A lone phenylalanine, the only aromatic residue in the site, sits on a strand of this target, a PAS domain-containing protein from Methanomicrobiales. Around it lie aliphatic side chains, a helix rich in acids and loops carrying polar groups.

The target sequence is: METSVPPETDGVDAPALPLEALIDEMERIPEPSVFVLTGGLIAAVNPATARLAGIRVTGMTIAEVLERYGACRADGSRIIPADLPCARALRGEIVDQGERLELGLPDGSVYRALVTSTPVVVEGKVVAALSVLHDFDAYVWGLASSSPPDADGPAEGR

The starting design, a 79-residue minibinder, is: SVEERIRETIERLAREYGIKLVRVEQEPEERDGIPVVMLYLEFIPEAGGPSAEYELAIATDPISVEVALLYIEQLFKRQ

Co-folded model of the target and the binder:
């Protein structure tokens, strides 16, 4: 009946997810979403993730997924498993601004994601992370309706 | 065994929340040296309604097992 989502109580003023909210989020989010346990195990995914991945990724680790899909930062630089948004969230960081990552899909195309990740808490303890892979091209289109991003042109120094 | 604990707890929770278990299958696996149980769970509320089907990968350490069981409890509660 009510839709009000009571929030957060992770012991500090950080907006973290109780486990109940995780289930609702994963089933209602139209974007690929991944439930990751400590240690990096992908415990569950939503249907959008299954469609994106083309294979079963439940039971894989985030390190294995990073390697299989050739995940890298938008500037092409390498990202190690410990720097992934989900790994940061497993350490308690709320990655709500997102990190731009690119994944090489099996058909040879590139999925450009803006990845957010939120700690999942049980009794004040981080036990998992919920990561959402927002379609960056759709996100940029939404930004272009309000303001253009800065074009910074060159990738990075050496 | 961890599989017995998981099954027994799921069965207890199903009775508590009025859930008919259709499928409870566990396949032990290993992922990057991590022992894992792949759980395939299918159930129907006894009050009626459509069946629900879930897959979970559960690392077999005690904390991961407890989180998985809490997750399953919440799935049953929302029926």
């Amino acid at each position: 009946m009510e839709t009000s989502v009571p929030p957060e109580t992770d012991g500090v003023d950080a907006p973290a997810l109780p486990l109940e909210a995780l289930i609702d989020e994963m089933e209602r989010i139209p974007e690929p979403s991944v439930f990751v346990l400590t240690g990096g195990l992908i415990a569950a995914v939503n249907p959008a993730t299954a469609r994106l991945a083309g294979i079963r990724v439940t039971g894989m680790t985030i390190a294995e997924v990073l390697e299989r899909y050739g995940a890298c930062r938008a500037d092409g630089s390498r990202i190690i498993p410990a720097d992934l948004p989900c790994a940061r969230a497993l350490r308690g960081e709320i990655v709500d601004q997102g990190e731009r990552l690119e994944l090489g899909l099996p058909d040879g195309s590139v999925y450009r994601a803006l990845v957010t990740s939120t700690p999942v808490v049980v009794e004040g303890k981080v036990v998992a992370a919920l990561s959402v892979l927002h379609d960056f091209d759709a996100y940029v289109w939404g930004l272009a309706s309000s303001s253009p991003p800065d074009a910074d042109g060159p990738a990075e120094g050496r | 065994s961890v599989e017995e604990r998981i099954r027994e707890t799921i069965e207890r929770l199903a009775r508590e929340y009025g859930i008919k278990l259709v499928r409870v299958e566990q396949e032990p696996e290993e992922r990057d040296g991590i022992p894992v149980v792949m759980l395939y769970l299918e159930f129907i509320p006894e009050a009626g309604g459509p069946s629900a089907e879930y897959e979970l990968a559960i690392a077999t350490d005690p904390i991961s097992v407890e989180v998985a069981l809490l997750y399953i409890e919440q799935l049953f509660k929302r029926q």

The binder meets the target with its three strands and second helix. Every structure and binding effect here is computed, and none is measured. Each mutant is compared with the incumbent, the best design so far.

## Glutamine at 38

M38, on the binder's second strand, rests against target T58 and G59. Is M38Q predicted to strengthen, weaken or preserve binding? Weaken it, by this estimate. The mutant has no reliable docked arrangement, so its contacts cannot tell us why.

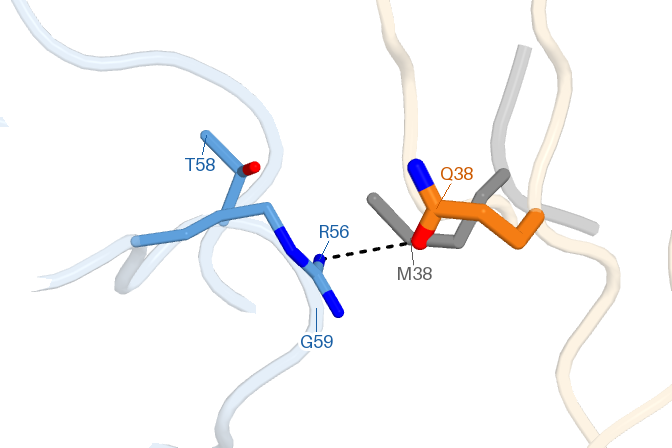
M38Q beside target R56, T58 and G59, with the old side chain in gray, the new one in orange and target residues in blue. In every panel, a dashed line is a polar contact in that particular model; the text goes by what most predictions agree on, which may be fewer bonds.

## Positions 31, 57 and 59

On the binder's strands, R31 hydrogen-bonds to the backbone of target G59, A57 touches target L41 and T58 and pairs backbones with target A43, and A59 grazes target L37 and L41. Do R31V, A57I and A59M tighten the hold? No, predicted binding gets weaker. The docking is again uncertain. Losing the hydrogen bond or crowding the paired strand could be responsible.

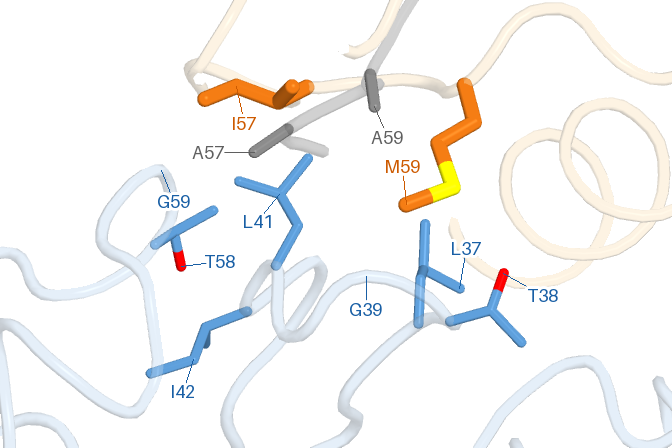
A57I and A59M near target L37, L41, T58 and G59.

## Positions 31, 56 and 57

R31W and A57S revisit two of those positions, while L56Y replaces a third-strand leucine that brushes target A43 and T58. Is the fit better? No, modelled binding worsens. With no trustworthy placement, the blame cannot be divided among the three.

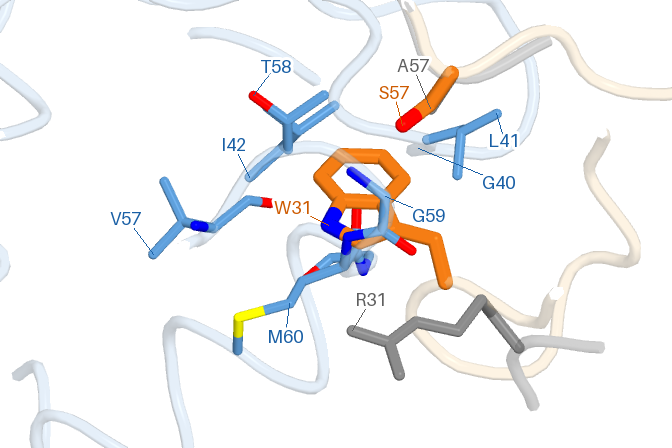
R31W and A57S, laid onto the earlier design's pose, near target L41, T58, G59 and M60.

## Glutamate at 63

I63, on the binder's second helix, makes no lasting contact with the target. Does I63E favor or disfavor the complex? The prediction favors it strongly, and this mutant becomes the incumbent. E63 forms a salt bridge with target K125, and binder L56 settles against target A43. An idle hydrophobic side chain has become a partner for a nearby charge, which probably helps fix the binder in place.

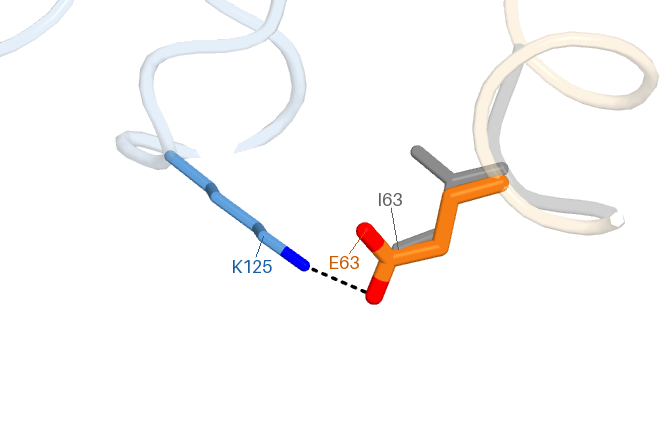
I63E with target K125.

## Glutamine at 38 alongside E63

With E63 present, binder M38 still lies against target T58 and G59. What does M38Q do to predicted affinity now? It leaves it about the same, and methionine stays. Q38 hydrogen-bonds to target R56 and T58, plausibly making up for lost nonpolar contact. The same replacement hurt earlier, so the design with E63 may simply be more forgiving.

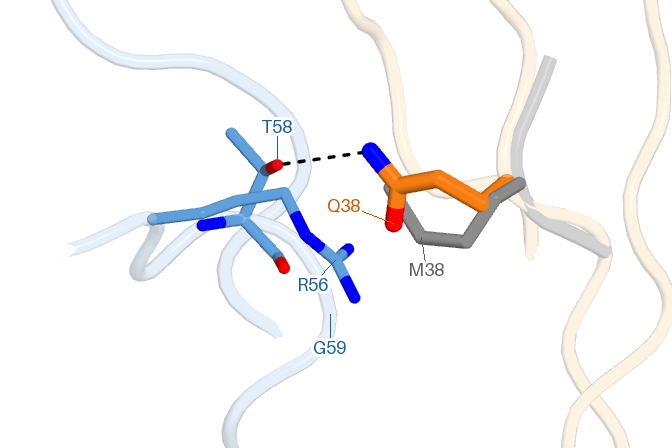
M38Q with target R56, T58 and G59.

## Methionine at 71

Y71, on the binder's second helix, nestles against target L22, I23 and F35. What is the best estimate for binding with Y71M? It is preserved, and the incumbent stands. M71 keeps target L22 and F35 but lets go of I23, suggesting that hydrophobic bulk matters here more than the ring.

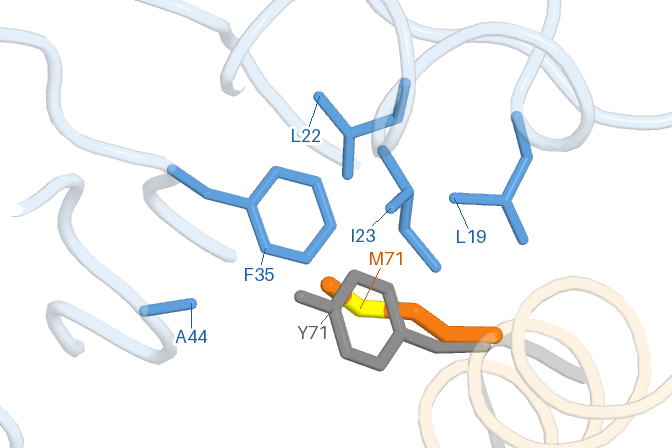
Y71M among target L19, L22, I23, F35 and A44.

## Positions 29, 34 and 36

Binder E29 and I34, on the first and second strands, have no steady target partners, while V36 touches target L41. Do E29K, I34Q and V36F strengthen the hold? Yes, predicted binding is stronger, and all three are carried forward.

F36 reaches both L41 and G59 of the target, whereas K29 and Q34 make no steady contact. Binder R31 also gains contact with target E64, and binder E55 hydrogen-bonds to target T58. The larger ring covering more surface is an appealing explanation, but no mutant tests it alone.

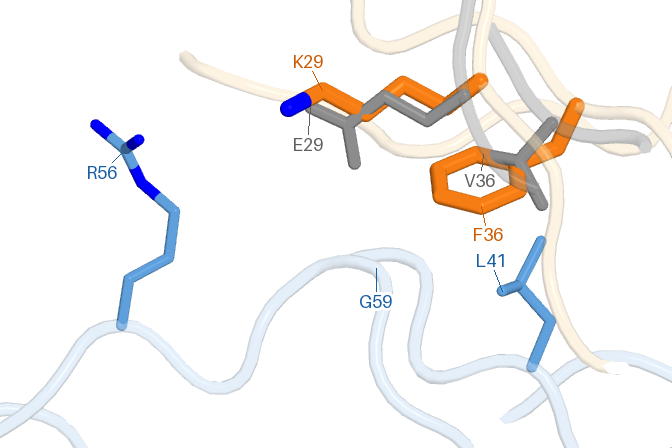
V36F and E29K with target L41, R56 and G59.

## Asparagine at 32

D32, in a binder loop, sits near the like-charged target E64. Does D32N improve complementarity? No, computed binding is essentially unchanged, so aspartate remains. N32 only skims target T61 and E64. Any repulsion was probably mild at this edge of the interface.

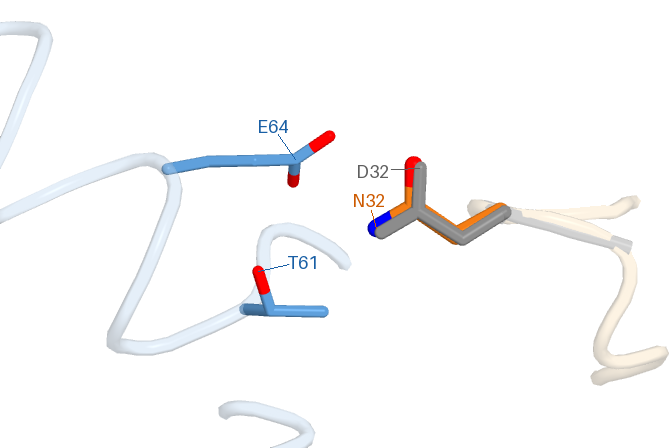
D32N near target T61 and E64.

## Tyrosine at 78

R78, at the end of the binder's second helix, forms a salt bridge with target D24. Is the complex favored or disfavored by R78Y? Neither, in the model, and arginine stays. Y78 lies across target I23, D24 and E27, so broader packing may offset the lost charge pair.

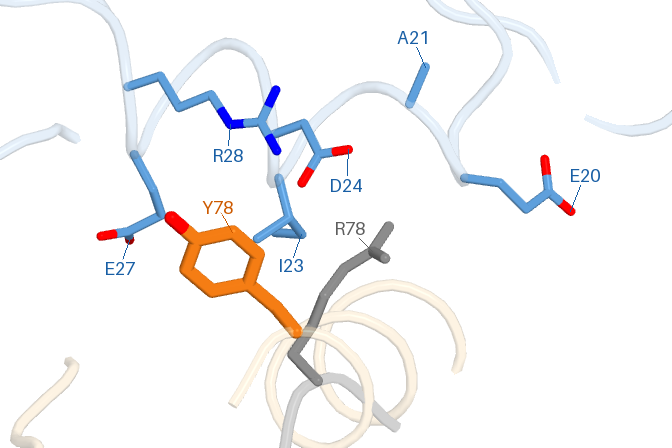
R78Y beside target I23, D24 and E27.

## Positions 40, 74 and 78

Binder Y40, on the second strand, hydrogen-bonds to target R56. On the helix, Q74 touches target E20 and R78 pairs with target D24. What do Y40F, Q74N and R78I do to affinity? They are predicted to leave it much as it was, and none is kept.

F40 leans on target R56, N74 hydrogen-bonds to the backbone of target E20, and I78 contacts target E20, I23 and D24. Contacts come and go elsewhere too, and the gains seem to balance the losses.

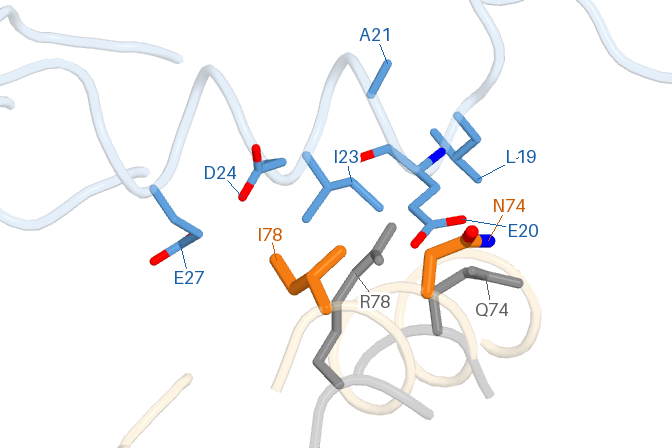
R78I and Q74N along target L19, E20, I23 and D24.

## Charges at 38, 52 and 74

Binder M38 touches target T58, Q74 touches target E20, and A52, on the third strand, has no steady partner. How should M38E, A52D and Q74K affect binding? They weaken it greatly, by this estimate.

E38 does form a salt bridge with target R56, but binder E55 loses its hydrogen bond to target T58. K74 lies against target E20 and I23 without a salt bridge, and D52 remains unengaged. The cost of pulling charges out of water may outweigh the new pair, though no single culprit is isolated.

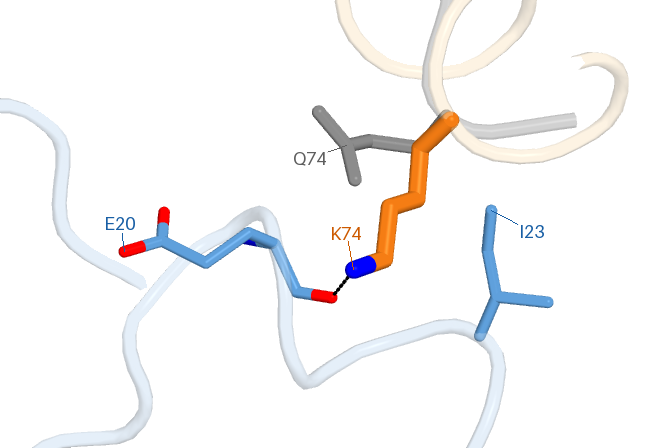
Q74K with target E20 and I23.

## Aspartate at 70

L70, on the binder's second helix, sits against target L19 and V122. Does L70D give a firmer grip? No, modelled binding weakens. D70 keeps only target L19, and a short, charged side chain is probably a poor match for these nonpolar neighbors.

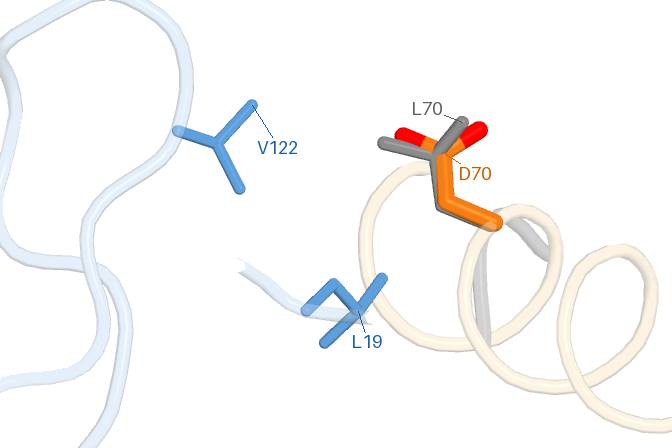
L70D near target L19 and V122.

## Methionine at 75

L75, further along that binder helix, touches target I23. Does L75M improve the fit? No, predicted binding hardly moves, and leucine stays. M75 meets the same target residue, apparently doing the same hydrophobic job.

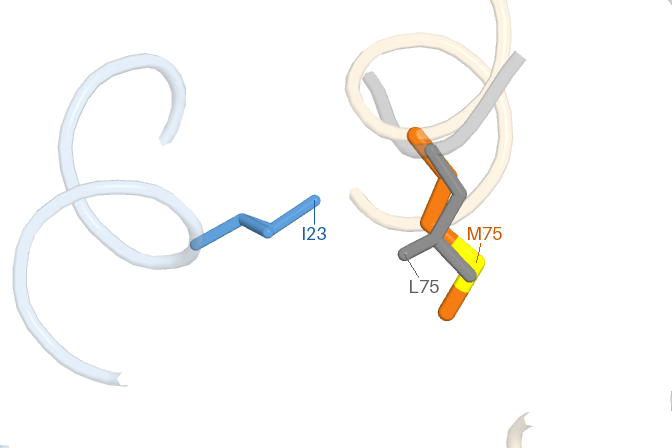
L75M against target I23.

## Positions 40, 59 and 74

Binder Y40 hydrogen-bonds to target R56, A59 grazes target L37 and L41, and Q74 contacts target E20. Do Y40V, A59V and Q74E favor the complex? The calculation disfavors it.

V59 gains packing on target L37, but V40 scarcely reaches target R56, and binder E55 loses its bond to target T58. E74 rests on target L19 and I23, beside an already acidic stretch. Since phenylalanine at 40 was tolerated in another mutant, lost reach may matter more than the lost hydroxyl, but these effects cannot be separated.

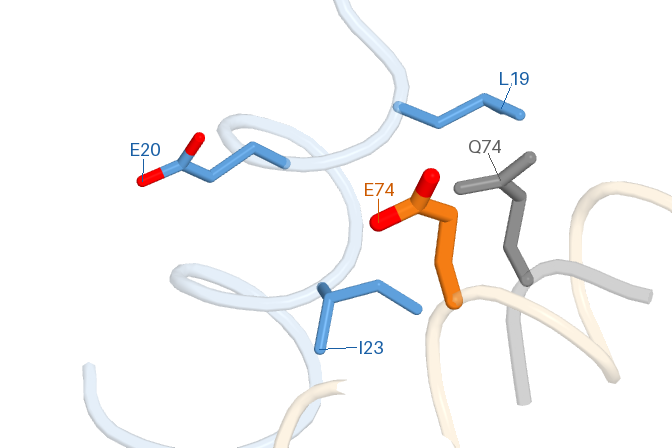
Q74E with target L19, E20 and I23.

## Isoleucine at 75

Binder L75 still rests on target I23. What does L75I do to expected affinity? It leaves it about where it was, and the incumbent holds. I75 keeps the contact, so this spot seems indifferent to the exact shape of a medium-sized hydrophobic residue.

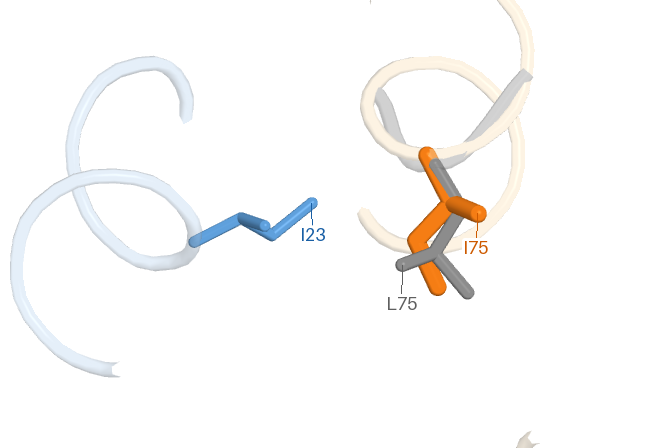
L75I against target I23.

## Methionine at 68

A68, on the binder's second helix, has no steady contact with the target. Does A68M strengthen, weaken or preserve binding? It strengthens it, by this estimate, and is kept.

M68 reaches target F35, L37 and A43, probably filling hydrophobic space that alanine left open. The binder's third strand adjusts as well: Y54 meets target E27, L56 moves from target A43 to A44, and E55 releases target T58.

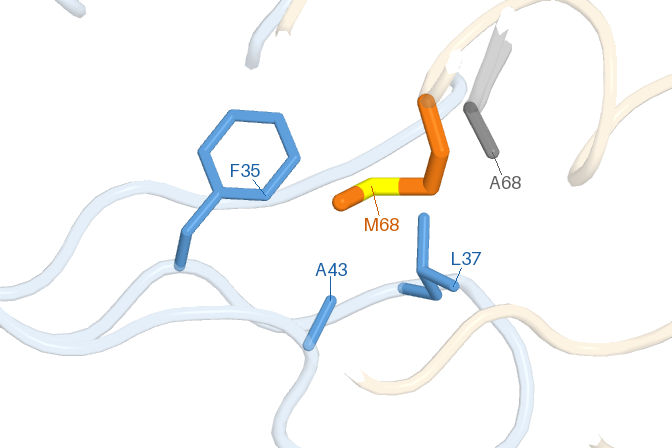
A68M with target F35, L37 and A43.

## What this target wants

The best design carries E29K, I34Q, V36F, I63E and A68M. Its interface is confidently modelled, and its predicted binding is far better than that of the starting design.

Its sequence is: SVEERIRETIERLAREYGIKLVRVEQEPKERDGQPFVMLYLEFIPEAGGPSAEYELAIATDPESVEVMLLYIEQLFKRQ

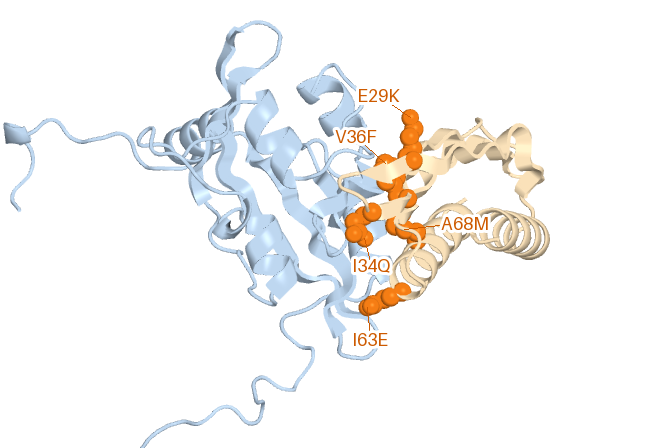
The whole final complex, with the target in pale blue, the binder in pale orange and side chains that differ from the start as orange spheres.

The predictions favor an acid at binder position 63, facing target K125, and a long hydrophobic side chain at 68, reaching target F35, L37 and A43. Binder V67, L70 and Y71 extend that nonpolar face over target V127, L19 and I23. Methionine also serves at 71, as does methionine or isoleucine at 75, and 78 need not be charged.

On the binder's strands, the favored arrangement keeps A57 paired with the backbone of target A43, R31 engaging target G59 and E64, and M38 and Y40 against target R56. F36 covers target L41 and G59, though its benefit is only seen in combination.

The predictions argue against aspartate at binder position 70. More tentatively, because the replacements came in groups, they discourage charge at 38 or 74, shrinking 40, enlarging 59, and replacing R31 or A57.